Substitutions in a minibinder against DsrE

The target is sulfur reduction protein DsrE from Ignatzschineria.

Target sequence: MSTHMFKLVIHISDLEKWQTVINNINNSVKGLRDSYTIHVVANVNAIQGYLDPKIREQITAINDPNIHFFACNNSLVGQNVTPEMLNPPTTPSKIEIVPVGIISIVEDQNNGFAYLKP

Starting binder sequence: MSAIARFTREILERYWEKYSSQLSPKQRRAFRQDMEKLRKAFPNLKHLSLEIVEEMLEEELEQYIQNLKNGKVELEESQ

Here is the predicted structure of the unmutated complex.
């Protein structure tokens, strides 16, 4: 049997969908073995979820090296969110900044990631 | 040219036609340069509907145009 890595990119644009995304991540990893990568790419209003203490605490609690959270720089700049606001020096969880969120999604799909937008 | 490539090009030209007269020469140059990244990337998408592709592009372009007009996009200087 060939090994097959489960690769998923979750595109979140709606701030109100963060709880659904976090629940889906937590439930999905319970059923997964050891070969997965999940990218969460937030753009437009959803980047504000990274600044919400309740949402950020849940992201931190995931604490899984196979799960990566990204923010679109065009969205951050448009909403006056600086890198230091996104990732204060004491943060236990780092959100990665990408130049253009949808280009990062295209790159993931070229690398075999399935696409989900809740 | 693939259907996604053609569709991406049409959406980008629609936004150029709609907004270019509202932009300075430097802003128009930035728009062309930054949208070229989208034009090159999106033909590689597979297994997504044109409706999803359109939604992704329009969402980004509306945000980008506002950033450009509001002076939030770095403009290239000549060397």
């Amino acid at each position: 049997m060939s090994t097959h890595m489960f690769k998923l990119v979750i595109h979140i644009s709606d701030l109100e969908k963060w709880q659904t995304v976090i629940n889906n991540i937590n439930n999905s990893v319970k059923g997964l073995r050891d070969s997965y990568t999940i990218h969460v790419v937030a753009n437009v209003n959803a980047i504000q979820g990274y600044l919400d203490p309740k949402i950020r605490e849940q992201i931190t609690a995931i604490n899984d090296p196979n799960i990566h959270f990204f923010a679109c720089n065009n969205s951050l700049v448009g909403q006056n969110v600086t890198p230091e606001m996104l990732n204060p020096p004491t943060t236990p969880s780092k959100i990665e900044i990408v130049p253009v969120g949808i280009i990062s999604i295209v790159e993931d799909q070229n690398n075999g990631f399935a696409y989900l937008k809740p | 040219m693939s259907a996604i490539a053609r569709f991406t090009r049409e959406i980008l030209e629609r936004y150029w036609e709609k907004y270019s007269s509202q932009l300075s020469p430097k802003q128009r140059r930035a728009f062309r340069q930054d949208m070229e990244k989208l034009r090159k990337a999106f033909p590689n998408l597979k297994h997504l509907s044109l409706e999803i592709v359109e939604e992704m592009l329009e969402e980004e372009l509306e945000q980008y145009i506002q950033n450009l007009k509001n002076g939030k996009v770095e403009l290239e200087e000549s060397q």

Every structure here is modeled, so read each effect on binding as a prediction rather than a measurement.

1. With isoleucine in place of Leu38 and aspartate in place of Glu59, the binder is predicted to bind more weakly than the starting design, which remains the baseline. Leu38, in the binder's second helix, rests against target Ile102 and Ile103, whereas isoleucine only grazes Ile103. Glu59, in the third helix, hydrogen-bonds to target Ser13 and Asn43, lies against Val44 and forms a salt bridge with Lys117; the shorter aspartate hardly reaches this patch. Either loss could be responsible.

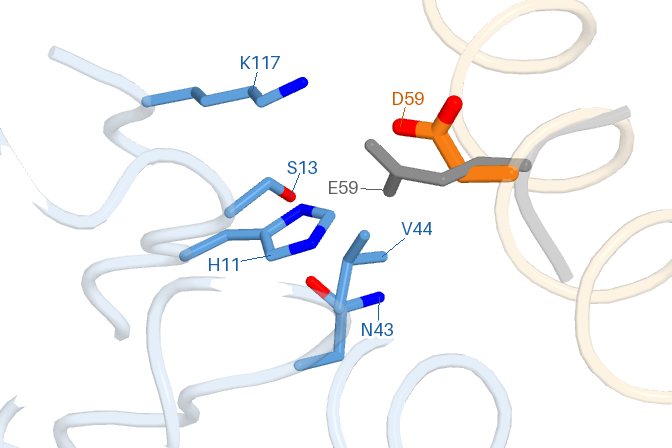
Aspartate (orange) in place of binder Glu59 (gray), with target His11, Ser13, Asn43, Val44 and Lys117 in blue. Here and below, any dashes link polar atoms that lie close in one sampled model; the text counts only contacts that most of the models share.

2. Valine in place of Phe42, together with arginine in place of Asn44, is expected to enhance affinity. Both sit in the second helix. The smaller valine keeps target Ile102 but gives up Val106, which the long arginine side chain now covers; asparagine only brushed target Asn110. Elsewhere the binder gains hydrogen bonds to target Gln109 and Gly78 and loses some packing. Neither substitution can be credited alone, and both enter the baseline.

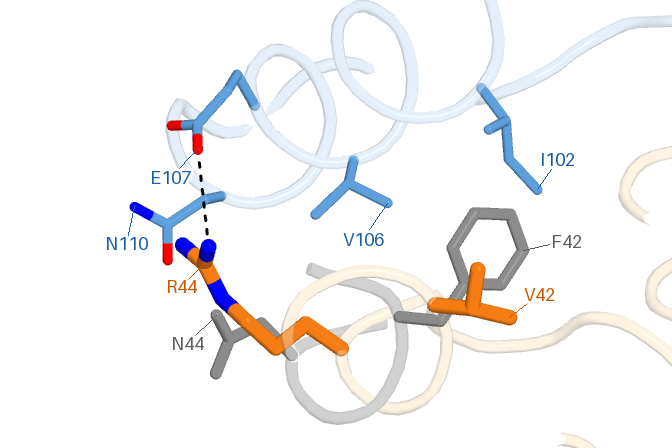
Valine and arginine in place of binder Phe42 and Asn44, with target Ile102, Val106 and Asn110.

3. A design with tyrosine in place of Leu45 and glutamate in place of Lys46 underperforms badly in silico. In this binder loop, tyrosine keeps leucine's contact with target Val106, reaches Asn110 and hydrogen-bonds to Glu107. However, position 46 loses its backbone hydrogen bond to target Gln109, while binder Arg44 and Leu48 leave target Val106 and Tyr115, respectively. The ring may win its contacts at its neighbors' expense. The baseline stands.

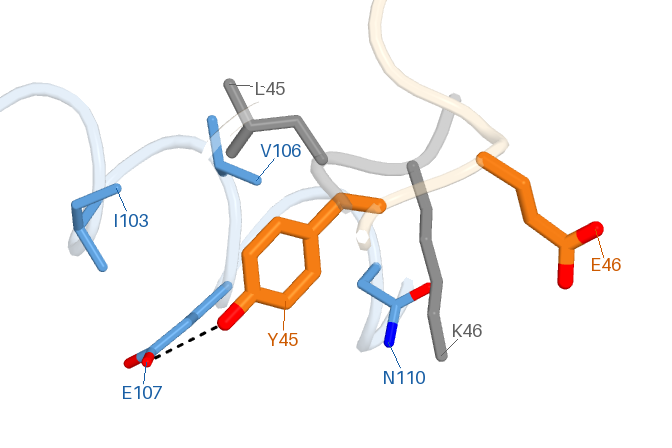
Tyrosine and glutamate in place of Leu45 and Lys46, the old binder overlaid on the new pose, with target Val106, Glu107 and Asn110.

4. With aspartate in place of both Glu17 and Glu59, predicted affinity is higher, and this design becomes the baseline. Position 17, in the first helix, has no lasting target contact in either form. Asp59 stays against target Val44 but gives up the Asn43 hydrogen bond and Lys117 salt bridge, so the contacts do not explain the gain. The result hints that Ile38 was the liability in design 1, although the backgrounds differ.

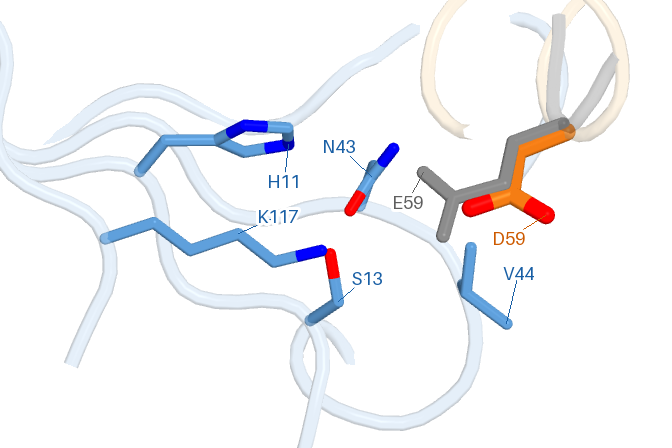
Aspartate in place of binder Glu59, with target Asn43, Val44 and Lys117.

5. Tyrosine in place of Leu45, paired with serine in place of Lys72, is expected to reduce affinity sharply. In the baseline, Leu45 covers target Ile102 and Val106, and Lys72 reaches from another loop to hydrogen-bond with target Asn80 and the Val77 backbone. The variant cannot be placed reliably and is dropped. Tyrosine's bulk and serine's short reach are both plausible causes.

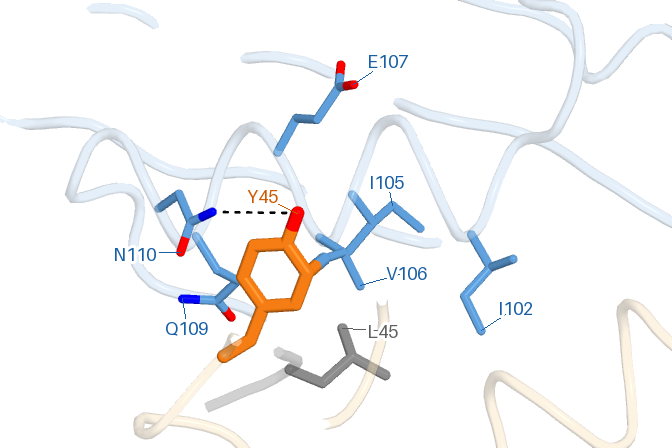
Tyrosine in place of binder Leu45, with target Ile102 and Val106.

6. Serine in place of Pro43 and arginine in place of Lys46 give a design far inferior by the score. Position 43 makes no stable target contact either way, and arginine preserves the backbone hydrogen bond to target Gln109. The losses lie elsewhere: binder Leu45 leaves target Ile102, and binder Glu60 loses its hydrogen bonds to the target backbone at Gly101 and Ile102. Removing a rigid proline might alter how the binder sits. Neither substitution is kept.

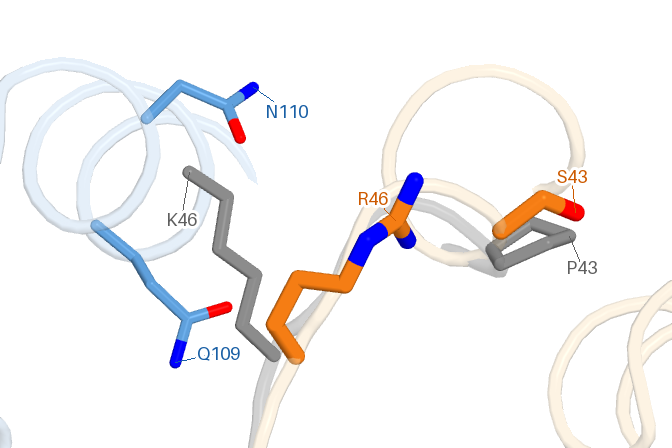
Serine and arginine in place of binder Pro43 and Lys46, with target Gln109 and Asn110.

7. With valine in place of Glu60 and methionine in place of Gln63, the binder is predicted to bind much more weakly. From the third helix, Glu60 hydrogen-bonds to target Asn74 and the backbone of Gly101 and Ile102, while binder Gln63 bonds to target Ser75. No dependable complex emerges for the variant, plausibly because nonpolar side chains cannot replace these bonds. The baseline is retained.

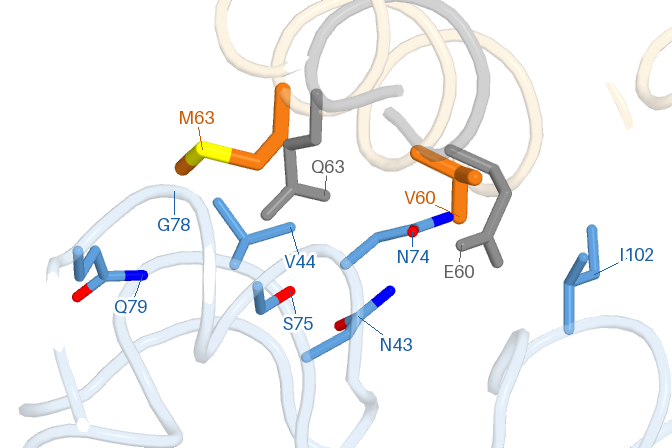
Valine and methionine in place of binder Glu60 and Gln63, with target Asn74, Ser75 and Ile102.

8. Glutamate in place of Lys37 leaves predicted affinity about the same. Either side chain only skims target Ile103 from the second helix, which may be why reversing the charge matters little, despite some contacts slipping elsewhere. The baseline keeps lysine.

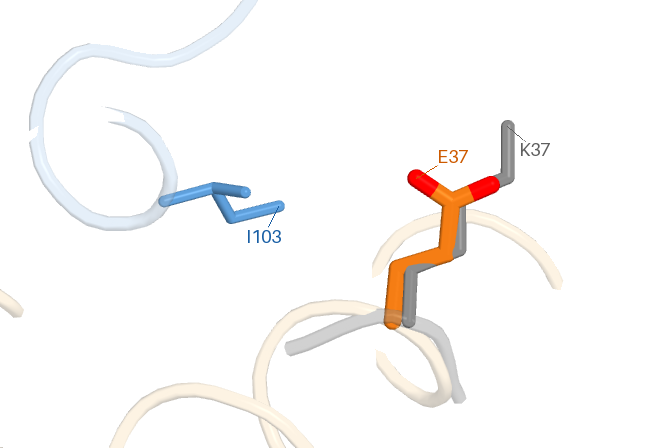
Glutamate in place of binder Lys37, with target Ile103.

9. Phenylalanine in place of Val42 and leucine in place of Gln63 perform about level with the baseline in silico. The restored ring regains target Val106. Leucine still lies against target Asn74 and Ser75 but loses Val44 and the Ser75 hydrogen bond. That bond may be dispensable, or added packing may offset its loss. Neither substitution is carried forward.

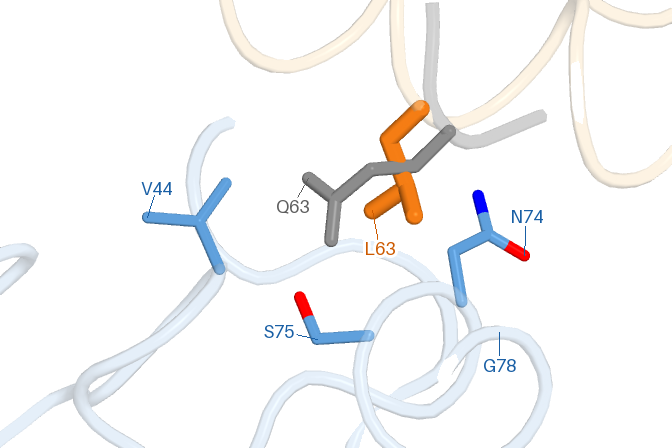
Leucine in place of binder Gln63, with target Val44, Asn74 and Ser75.

10. Arginine in place of Leu38 is expected to reduce affinity. Leucine sits against target Ile103, whereas arginine makes only glancing contact with target Asn74, Val100 and Ile102. Binder Glu60 also loses its hydrogen bond to target Asn74. A long, charged side chain seems poorly matched to this nonpolar patch, and leucine stays.

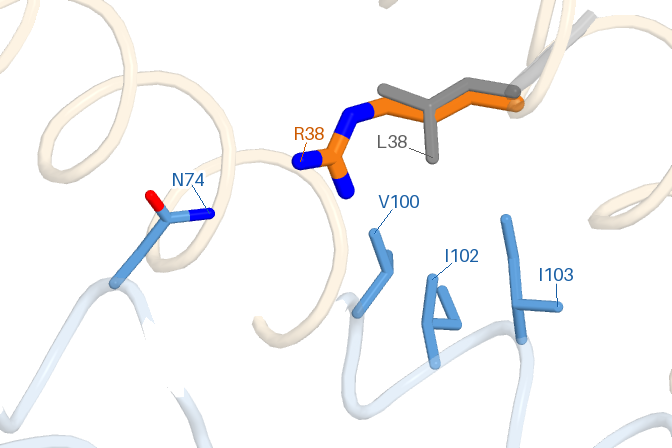
Arginine in place of binder Leu38, with target Asn74, Val100, Ile102 and Ile103.

11. With tryptophan in place of Leu48 and methionine in place of Asp59, predicted affinity is far lower. The baseline sets loop residue Leu48 against target Tyr115 and Asp59 against target Val44. Both replacements are larger and could crowd these sites, but the variant's position is too uncertain to tell. Both are discarded.

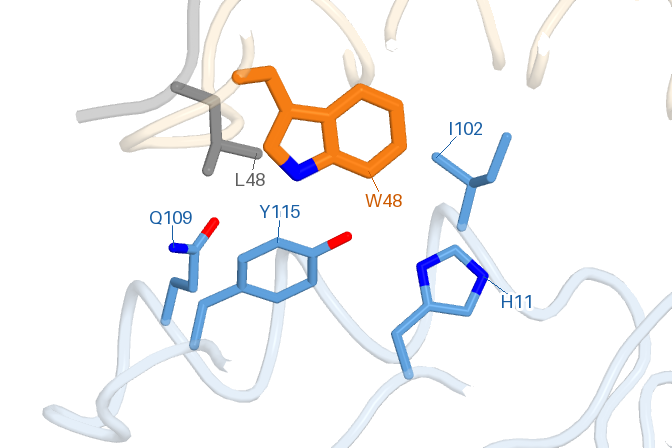
Tryptophan in place of binder Leu48, with target Gln109 and Tyr115.

12. Isoleucine in place of Leu45 underperforms in silico and is not adopted. Both isomers touch target Ile102 and Val106, so the contacts offer no explanation. Isoleucine branches closer to the backbone, which may suit this loop less well.

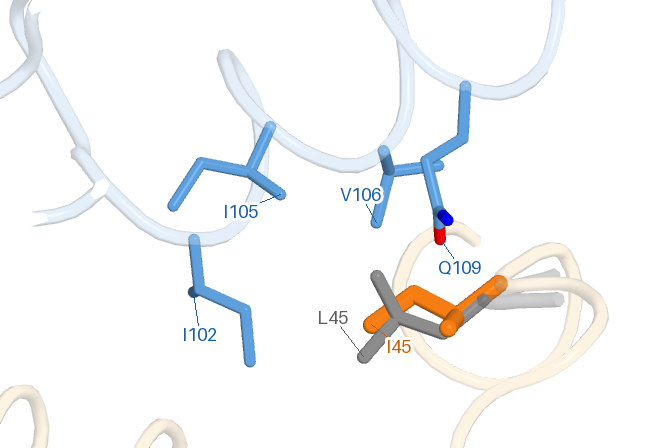
Isoleucine in place of binder Leu45, with target Ile102 and Val106.

13. Asparagine in place of Glu60 is far inferior by the score. Glutamate lies across target Val100 and Ile102 while hydrogen-bonding to Asn74 and the target backbone; with asparagine, no credible binding arrangement is found. Asparagine is polar but shorter and uncharged. Together with design 7, this single substitution suggests that the site needs glutamate's reach, its charge or both. Glu60 stays.

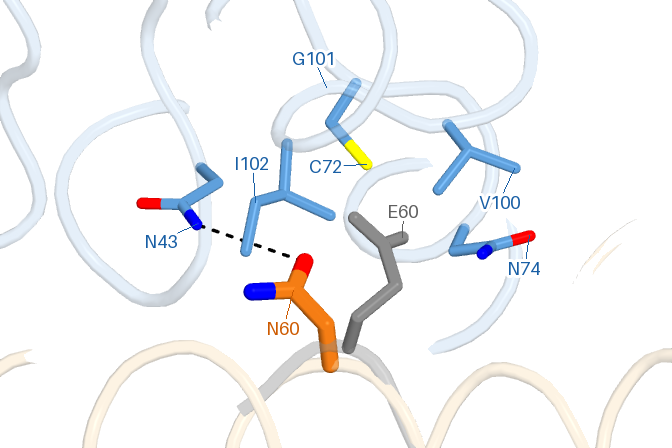
Asparagine in place of binder Glu60, with target Asn74, Val100, Gly101 and Ile102.

14. A binder with lysine in place of Ile52 and asparagine in place of Asp59 is predicted to bind far more weakly. In the baseline's third helix, Ile52 lightly touches target Tyr115 and Asp59 meets target Val44. The variant's placement is unresolved. Both substitutions make the helix less negative, perhaps unfavorably near target Lys117, and neither is retained.

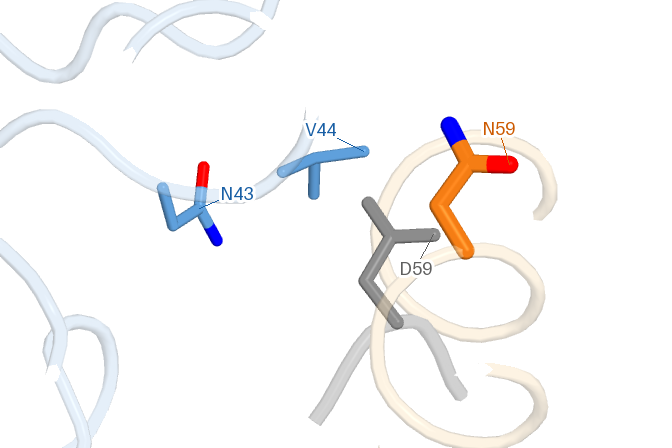
Asparagine in place of binder Asp59, with target Asn43 and Val44.

15. Glutamine in place of Leu45 lowers predicted affinity greatly. Glutamine holds target Val106 but loses Ile102, and the backbone of binder Lys46 no longer bonds to target Gln109. Alongside the isoleucine and tyrosine designs, this suggests that both leucine's nonpolar character and its shape matter. The baseline is unchanged.

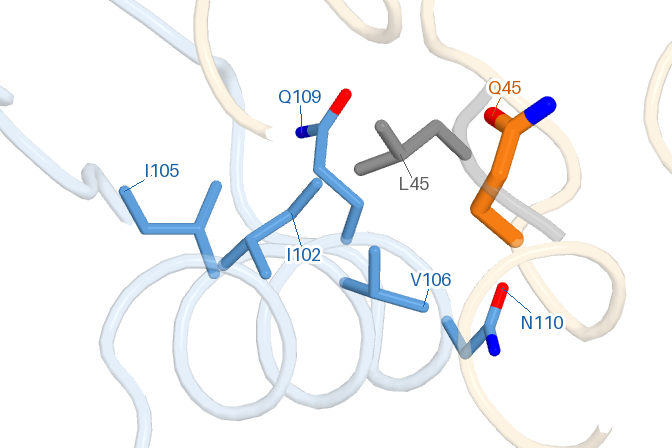
Glutamine in place of binder Leu45, with target Ile102, Val106 and Gln109.

16. Histidine in place of Asp34 outperforms the baseline in silico and is kept. Aspartate has no persistent target contact, whereas the histidine ring reaches from the second helix to lie on target Val100. Binder Leu38 regains target Ile102 as Val42 and Leu45 release it. Hydrogen bonds form to target Asn110 and Gly78, and one to Gly101 is lost. A largely uncharged ring probably suits the nonpolar valine better than a carboxylate does.

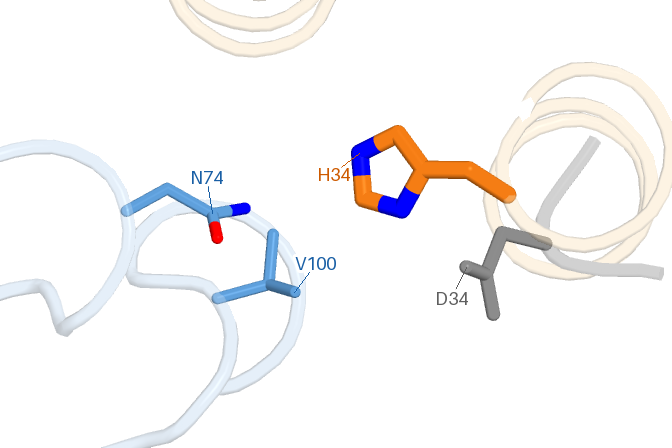
Histidine in place of binder Asp34, with target Asn74 and Val100.

Design 16 is the best overall, with a confidently modeled interface and predicted affinity far higher than at the start. It carries Asp17, His34, Val42, Arg44 and Asp59.

Final binder sequence: MSAIARFTREILERYWDKYSSQLSPKQRRAFRQHMEKLRKAVPRLKHLSLEIVEEMLEDELEQYIQNLKNGKVELEESQ

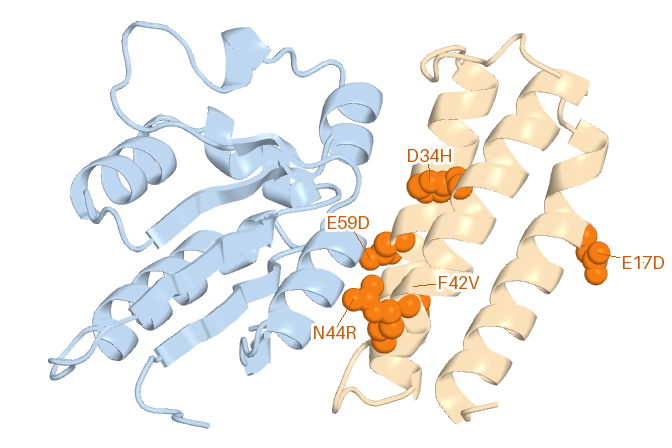
The final complex, with the target pale blue, the binder pale orange and side chains that differ from the start as orange spheres.

The predictions favor a binder that covers the target's nonpolar Ile102, Ile103, Ile105 and Val106, here through binder Leu38, Ala41, Leu45 and Met56. Leucine is preferred over every alternative tried at 38 and 45. Binder His34 extends this surface to target Val100, Arg44 adds cover on target Val106, and Leu48 meets target Tyr115. Of the retained substitutions, only His34 shows its benefit in isolation.

Among polar positions, the clearest preference is for glutamate at binder position 60, reaching target Asn74. Binder Glu55 pairs with target Lys117, and binder Gln63, Asn67 and Lys72 hydrogen-bond along the target from Asn74 to Asn80, although none of these is varied alone. Position 37 tolerates either charge, 42 appears to accept valine or phenylalanine, and 59 is acidic in every baseline. The predictions argue against arginine at 38, polar or differently branched residues at 45, and shorter, neutral residues at 60; paired substitutions also caution against added bulk at 45 and 48.